A threonine sits at the start of a helix on the surface of bacterial arsenate reductase, just past a loop bearing a lysine and an arginine. This threonine and its surroundings are the site for an 82-residue minibinder.

The target sequence is: MTDRLYGIKNCDTVKKARKWLEAKGQQVTFVDFREQELSQDTLKAWVERIGWEAVLNKRSTSFRALDDADKQDIDSAKAISLMLANPTLIKRPVLTRGQDVMTGFKEADYQAWFGL

The starting binder is: QYNLSEREVREVLRRIRRELPGVEIREDVDDRVMDALYRWFKRNILPEIRRRLGLRRGEKPRQDEKEIIEEEFEAFVRRVLQ

Predicted structure:
């Protein structure tokens, strides 16, 4: 069973997560959003598992640049559409193992994930 | 990377205090602070970043250019709120 870490190599939070993983001897397959297009099915699975609010990055400049109408009444389908059109809207990193998924980097969450 | 002087940082904070009197200026307290920071960034920094990227007026950035703009905004927020 392979853990995957999705993100952008240059992102500070992704770098922190990768540094922590290396220090703890945890192996993951890194998937860069710029090098591998994220499929709709993968994104739908994440949203179904943890909810769109855990996946959509409302703090990003890409979200703040959206028209007001696009920011209103967001549901799973709308969030998926926005993120497929602009992966900058996806919280980083995304850590997966099979169907299990979480977003962002917190040491306590990663410790629990890896049974440390 | 776009670099703000200490004087520019003080001007940004002065502007936000006028727009949001009584609101704590921290990134995790109130989304209005982040909105105000974004408005300053969009008005005063983003045009220069777009020029450096070679974007024409109104041209939508490519995905890699959007990532650069995001990194610049994050650096701006860190600089102002440190």
């Amino acid at each position: 069973m392979t853990d995957r870490l999705y993100g952008i190599k240059n992102c500070d939070t992704v770098k922190k997560a990768r540094k922590w993983l290396e220090a703890k001897g945890q192996q993951v397959t890194f998937v860069d959003f710029r090098e591998q297009e994220l499929s709709q099915d993968t994104l739908k699975a994440w949203v179904e598992r943890i909810g769109w609010e855990a996946v959509l990055n409302k703090r990003s400049t890409s979200f703040r640049a959206l028209d007001d109408a696009d920011k209103q009444d967001i549901d799973s389908a709308k969030a998926i559409s926005l993120m497929l059109a602009n992966p900058t809207l996806i919280k980083r990193p995304v850590l997966t193992r099979g169907q299990d998924v979480m977003t962002g980097f917190k040491e306590a969450d990663y410790q629990a994930w890896f049974g440390l | 990377q776009y670099n703000l002087s200490e004087r520019e940082v003080r001007e940004v904070l002065r502007r936000i205090r006028r727009e949001l009197p009584g609101v704590e200026i921290r990134e995790d307290v109130d989304d209005r602070v982040m909105d105000a920071l974004y408005r300053w960034f969009k008005r005063n920094i983003l045009p220069e970043i777009r020029r450096r990227l070679g974007l024409r007026r109104g041209e939508k950035p490519r995905q890699d250019e959007k990532e650069i703009i995001e990194e610049e905004f994050e650096a701006f927020v860190r600089r102002v709120l440190q």

All structures and outcomes here come from a structural model, and none has been verified by experiment.

The threonine is the target's T61. At the outset, the binder's Y38 in helix 2 and E70 and F73 in helix 3 gather around it. Salt bridges flank them, joining the binder's E27 to the target's R59, D31 and D35 to R64, E67 to R92, and R78 to D12. Each mutant is built on the running best and compared with it.

The first mutant is M34→E + E70→I. The binder's M34, in helix 2, grazes the target's R59 and R64, while E70 lies against S60, T61 and T88 and hydrogen-bonds to T61, including its backbone. The pair is predicted to destabilize the complex severely, and no reliable pose emerges. An isoleucine side chain cannot make those hydrogen bonds, a plausible cause, though the new charge at 34 may contribute.

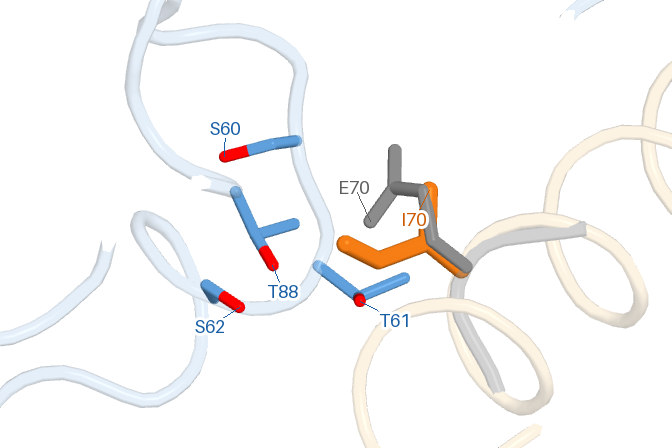
E70→I laid onto the earlier pose near the target's S60, T61, S62 and T88, with the old side chain gray, the new one orange and target residues blue. Throughout, dashed lines are the polar contacts of just the one model drawn; a bond that most other predictions lack is treated as absent in the text.

E70→D shortens that same T61-bonding side chain by one carbon. This swap is predicted to improve binding and becomes the running best. Aspartate keeps the hydrogen bonds and the S60 contact, but no longer rests against T61 or T88. The binder's D31 and D35 gain salt bridges to the target's K58 and K71, although D35 also nears the like-charged D68 and the binder's R78 lets go of D12. The shorter acid may let helix 2 seat more favorably.

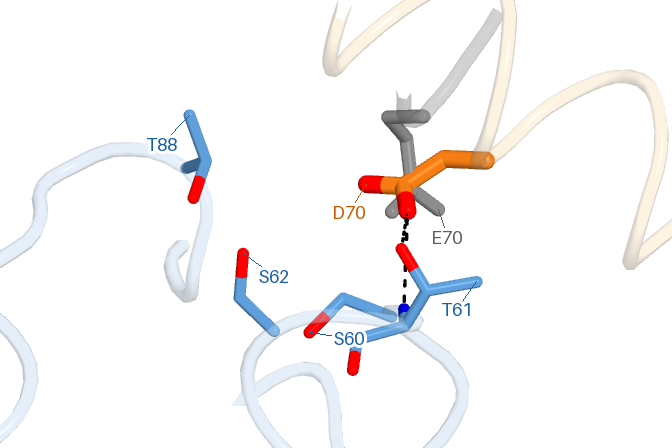
E70→D beside the target's S60, T61, S62 and T88.

D64→S + F73→D alters helix 3, where the binder's D64 brushes the target's N10 and R34, and F73 now lies across R59, T61 and R64. The mutant is predicted to impair binding greatly, and the model cannot place it with confidence. Trading a broad ring for a small charge probably uncovers the T61 patch, but the effect of S64 cannot be separated out.

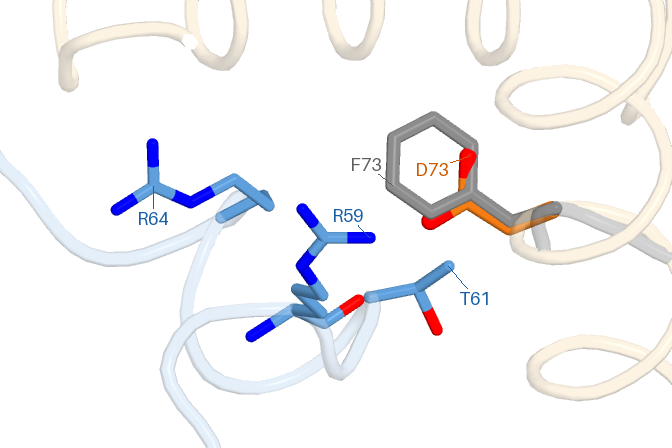
F73→D laid onto the earlier pose, with the target's R59, T61 and R64.

In E27→D + K66→S, both side chains shrink. The binder's loop residue E27 pairs with the target's R59, and K66 in helix 3 leans on T88. Together the swaps are predicted to destabilize the complex. S66 still touches T88, but D27 has no lasting contact. The binder's D28 takes up R59, while the bridges from its E74 to R59 and D31 to K58 disappear. Either this rearrangement or thinner cover over T88 could be responsible.

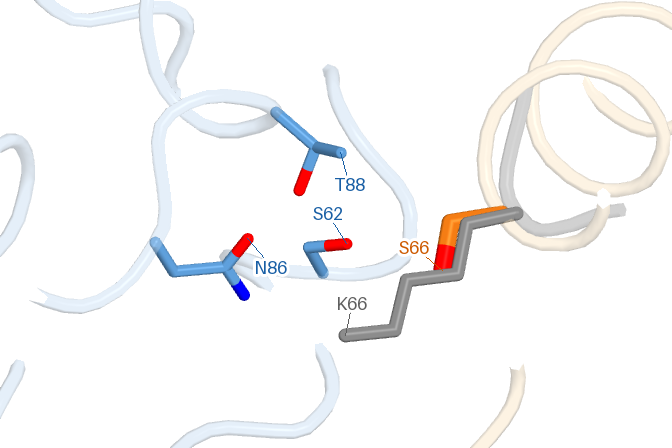
K66→S near the target's S62, N86 and T88.

Next comes E71→D + F73→Y. The binder's E71, in helix 3, touches the target's C11 and D12 and hydrogen-bonds to the D12 backbone despite their like charges. F73 covers R59, T61 and R64. Conservative as it looks, this combination is predicted to impair binding. Y73 keeps the ring's partners, and D71 keeps the backbone bond but leaves C11. The binder's D31 and E74 also lose their salt bridges to K58 and R59, so small shifts may be spreading across the interface.

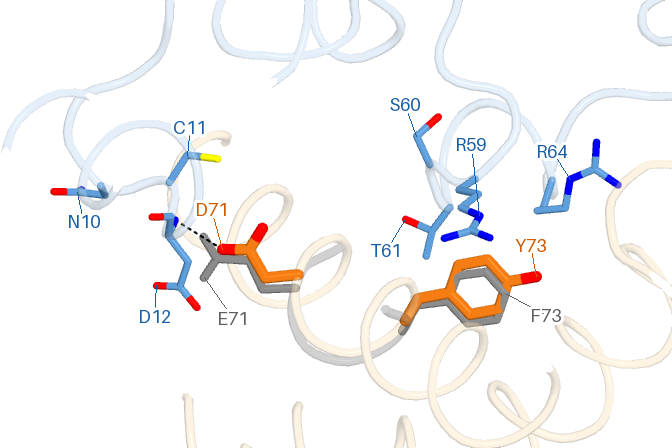
E71→D + F73→Y with the target's N10, C11, D12, R59, T61 and R64.

F41→A removes a helix 2 ring that only skims the target's T61. The swap is predicted to destabilize the complex. Alanine makes no lasting target contact, and the binder's E74 trades its R59 salt bridge for packing there and a hydrogen bond to the target's N57. So faint an original contact explains little, and the ring may instead support the binder's own helices.

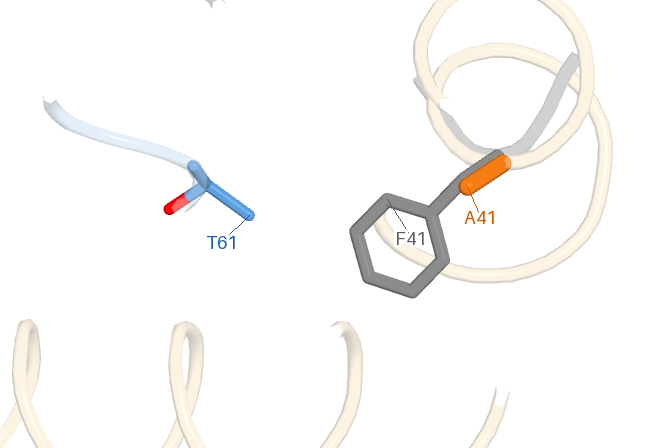
F41→A beside the target's T61.

E27→R + E71→I replaces two binder acids, one paired with the target's R59 and the other bonded to the D12 backbone. The result is predicted to impair binding. R27 hardly meets R59, as might be expected of two positive charges. I71 touches D12 without the hydrogen bond, and the binder's Q63, K66 and E67 lose packing against I8, T88 and R92, respectively. Relieving the repulsion at D12 apparently does not cover these losses.

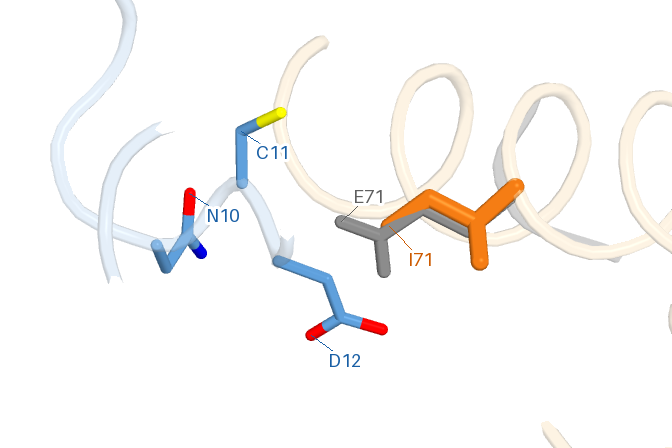
E71→I near the target's N10, C11 and D12.

M34→W + E71→Y puts large rings where the binder's methionine rests on the target's R59 and R64 and its glutamate meets C11 and D12. This mutant is predicted to destabilize the complex. The pose shifts, with W34 touching only R59 and Y71 moving to N10. The binder's D31 abandons K58 and R64 for R59, displacing E27 as its partner. One or both rings may be too bulky for the original arrangement.

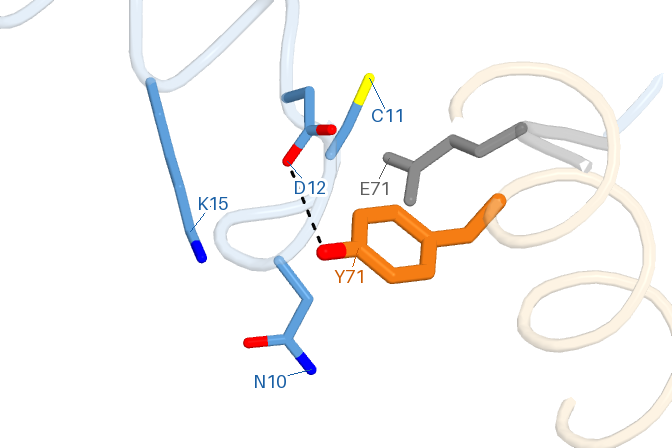
E71→Y with the target's N10, C11, D12 and K15.

K42→A + V77→M changes a helix 2 lysine with no regular target contact and a helix 3 valine that just reaches the target's R59. The pair is predicted to stabilize the complex, and both swaps enter the running best. A42 stays clear of the target, while M77 settles against R59. The binder's Q63 gains contact with P87, and E27 loses its R59 salt bridge. Methionine plausibly suits the long hydrocarbon stem of arginine, though A42 could help indirectly, since alanine favors helices.

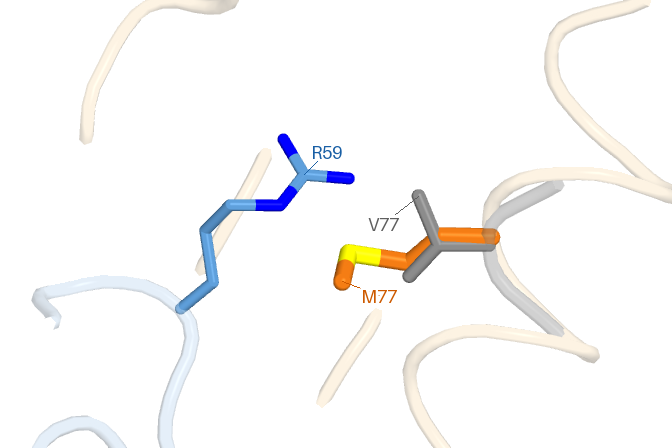
V77→M beside the target's R59.

M34→W + D70→H revisits the binder's methionine on the target's R59 and R64. It also replaces the aspartate that, in this running best, hydrogen-bonds to S60 and T61 and forms a salt bridge with R92. The mutant is predicted to impair binding sharply, leaving no trustworthy pose. W34 allowed a shifted pose earlier, which casts suspicion on histidine, a bulkier group without the negative charge. The backgrounds differ, however, so this remains an inference.

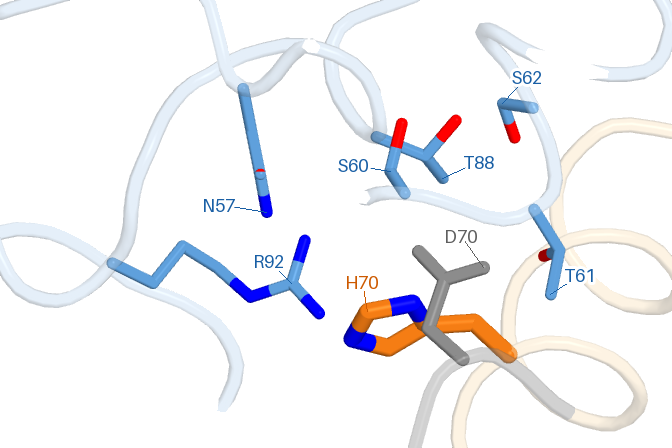
D70→H among the target's N57, S60, T61, S62, T88 and R92.

I69→S changes a single helix 3 residue that presses on the target's T61. On its own it is predicted to destabilize the complex greatly, and the model finds no convincing placement. A small polar serine probably leaves a gap beside the threonine's methyl group, and it may also loosen the binder's core.

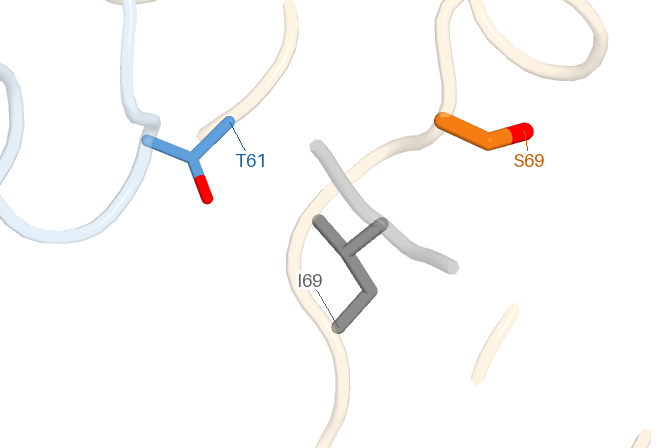
I69→S laid onto the earlier pose, next to the target's T61.

With M34→N + E71→R, the binder gives up its methionine on the target's R59 and R64 and its glutamate at C11 and D12. The swaps are predicted to impair binding heavily, with no dependable pose. Arginine might seem a natural partner for D12, but it cannot accept a backbone hydrogen bond as glutamate can. Asparagine also offers less nonpolar surface than methionine, so either swap could be the cause.

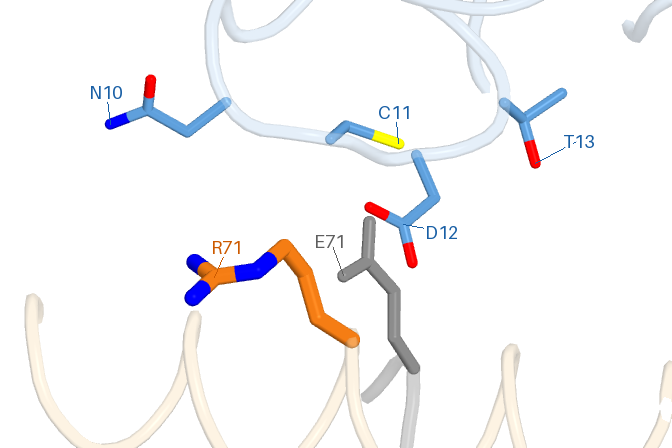
E71→R near the target's N10, C11, D12 and T13.

D70→S puts a neutral hydroxyl in place of the binder's acid at the target's S60, T61 and R92. This is predicted to destabilize the complex. Serine preserves the T61 hydrogen bonds and still touches S60, but lacks the S60 hydrogen bond and the R92 salt bridge. The binder's E74 also loses its bridge to R59. Bonding to T61 seems to be only part of this position's job, with charge supplying more.

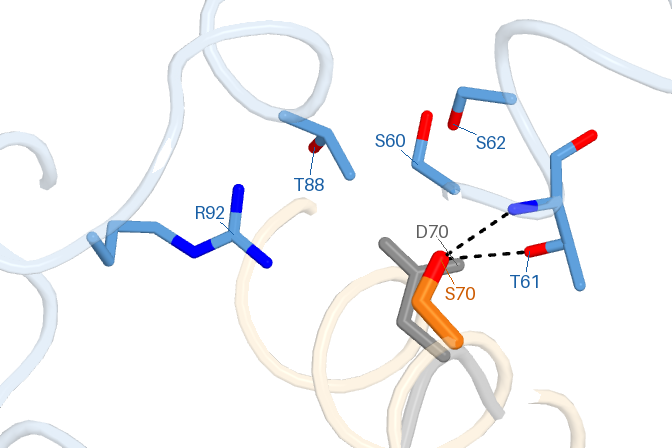
D70→S with the target's S60, T61, S62, T88 and R92.

D70→E restores the binder's original glutamate at the same cluster of target residues. The reversal is predicted to impair binding by a wide margin. Glutamate bonds to T61 but, like serine, misses the S60 hydrogen bond and the R92 bridge. The binder's R78 regains D12, while M34 leaves R64 and D35 leaves K71. The extra carbon probably tilts helix 2 away, which would explain why even a short neutral residue fares better than a long acid.

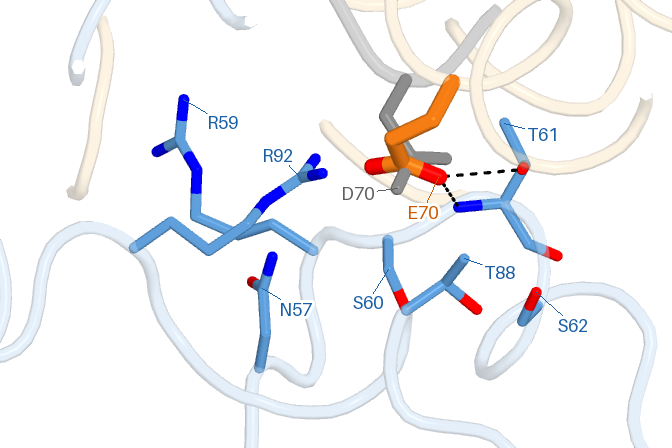
D70→E with the target's R59, S60, T61, T88 and R92.

D31→W replaces the helix 2 aspartate that bridges the target's K58 and R64. This lone swap is predicted to destabilize the complex drastically, and no credible pose remains. Tryptophan cannot form either salt bridge, and its bulk may crowd a spot suited to a compact negative group.

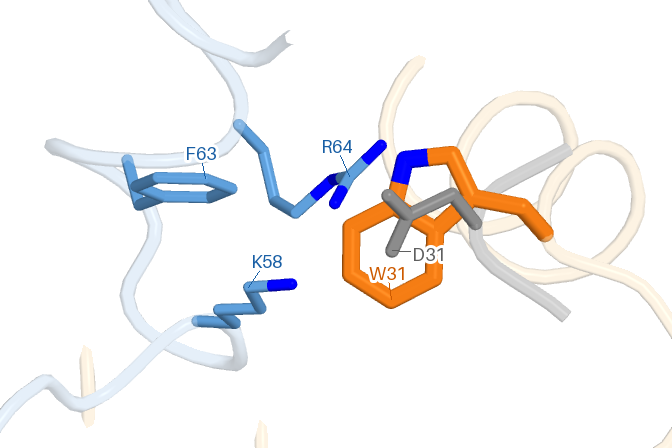
D31→W near the target's K58, F63 and R64.

M34→L + K66→I places branched nonpolar side chains where the binder's methionine meets the target's R59 and R64 and its lysine meets T88. The mutant is predicted to improve binding and is carried forward. Both new residues keep the same partners. The binder's E27 gains a backbone hydrogen bond with R59, while Q63 leaves P87 and F73 leaves R59. The contacts do not clearly explain the gain. Leucine may fit more snugly, or isoleucine may suit T88 better than a lysine near a positively charged site.

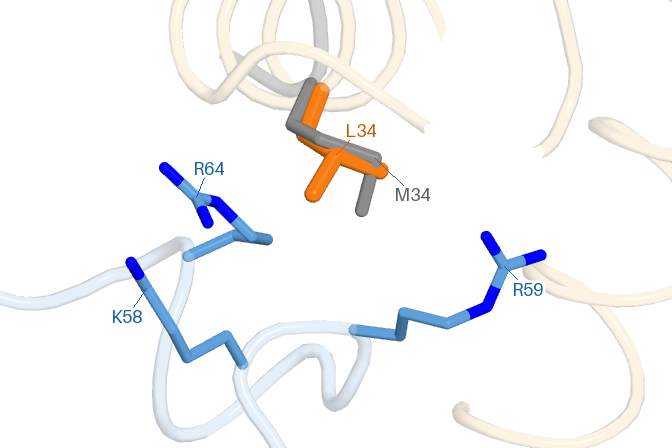
M34→L beside the target's K58, R59 and R64.

I69→V + F73→Q trims the binder's isoleucine on the target's T61 and makes the ring on T61 and R64 into a polar amide. The combination is predicted to destabilize the complex severely, and no pose can be assigned with confidence. Both swaps remove nonpolar surface around T61, echoing I69→S and F73→D, though their separate shares are unknown.

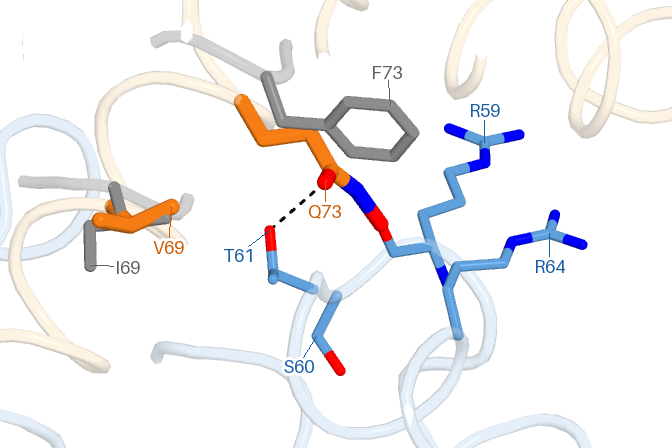
I69→V + F73→Q with the target's R59, S60, T61 and R64.

The overall best carries M34→L + K42→A + K66→I + E70→D + V77→M. It has a confidently modelled interface and is predicted to bind far better than the starting design.

Its sequence is: QYNLSEREVREVLRRIRRELPGVEIREDVDDRVLDALYRWFARNILPEIRRRLGLRRGEKPRQDEIEIIDEEFEAFMRRVLQ

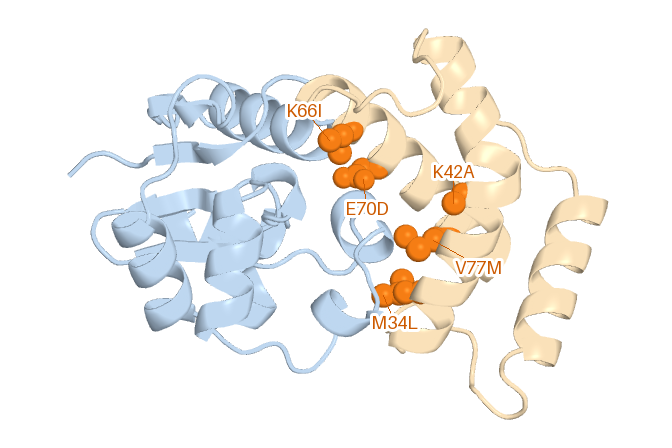
The final complex, with the target pale blue, the binder pale orange and the side chains that differ from the start as orange spheres.

The predictions favor a binder that meets the target's T61 with both a short acid and a nonpolar collar. Aspartate at binder position 70 bonds to T61 and reaches R92, whereas serine does less well and glutamate much less. The binder's Y38, I69 and F73 form the collar, and F41 seems worth keeping behind it. Small or polar replacements at 69 and 73 are best avoided, with the evidence clearest at 69.

Around this center, the predictions favor acids facing the target's positive charges: D31 at K58 and R64, D35 at R64 and K71, E67 at R92, and E74 at R59. Of these, only D31 is tested directly. Medium-sized nonpolar side chains appear to suit the arginine stems and T88, as with the binder's L34, M77 and I66, although each arrives alongside another swap. Mutants with a polar residue or tryptophan at 34, or a ring at 31, all fare worse. So does every mutant that replaces the binder's E71, always together with a second swap, which suggests keeping its hydrogen bond to the target's D12 backbone despite the like charges.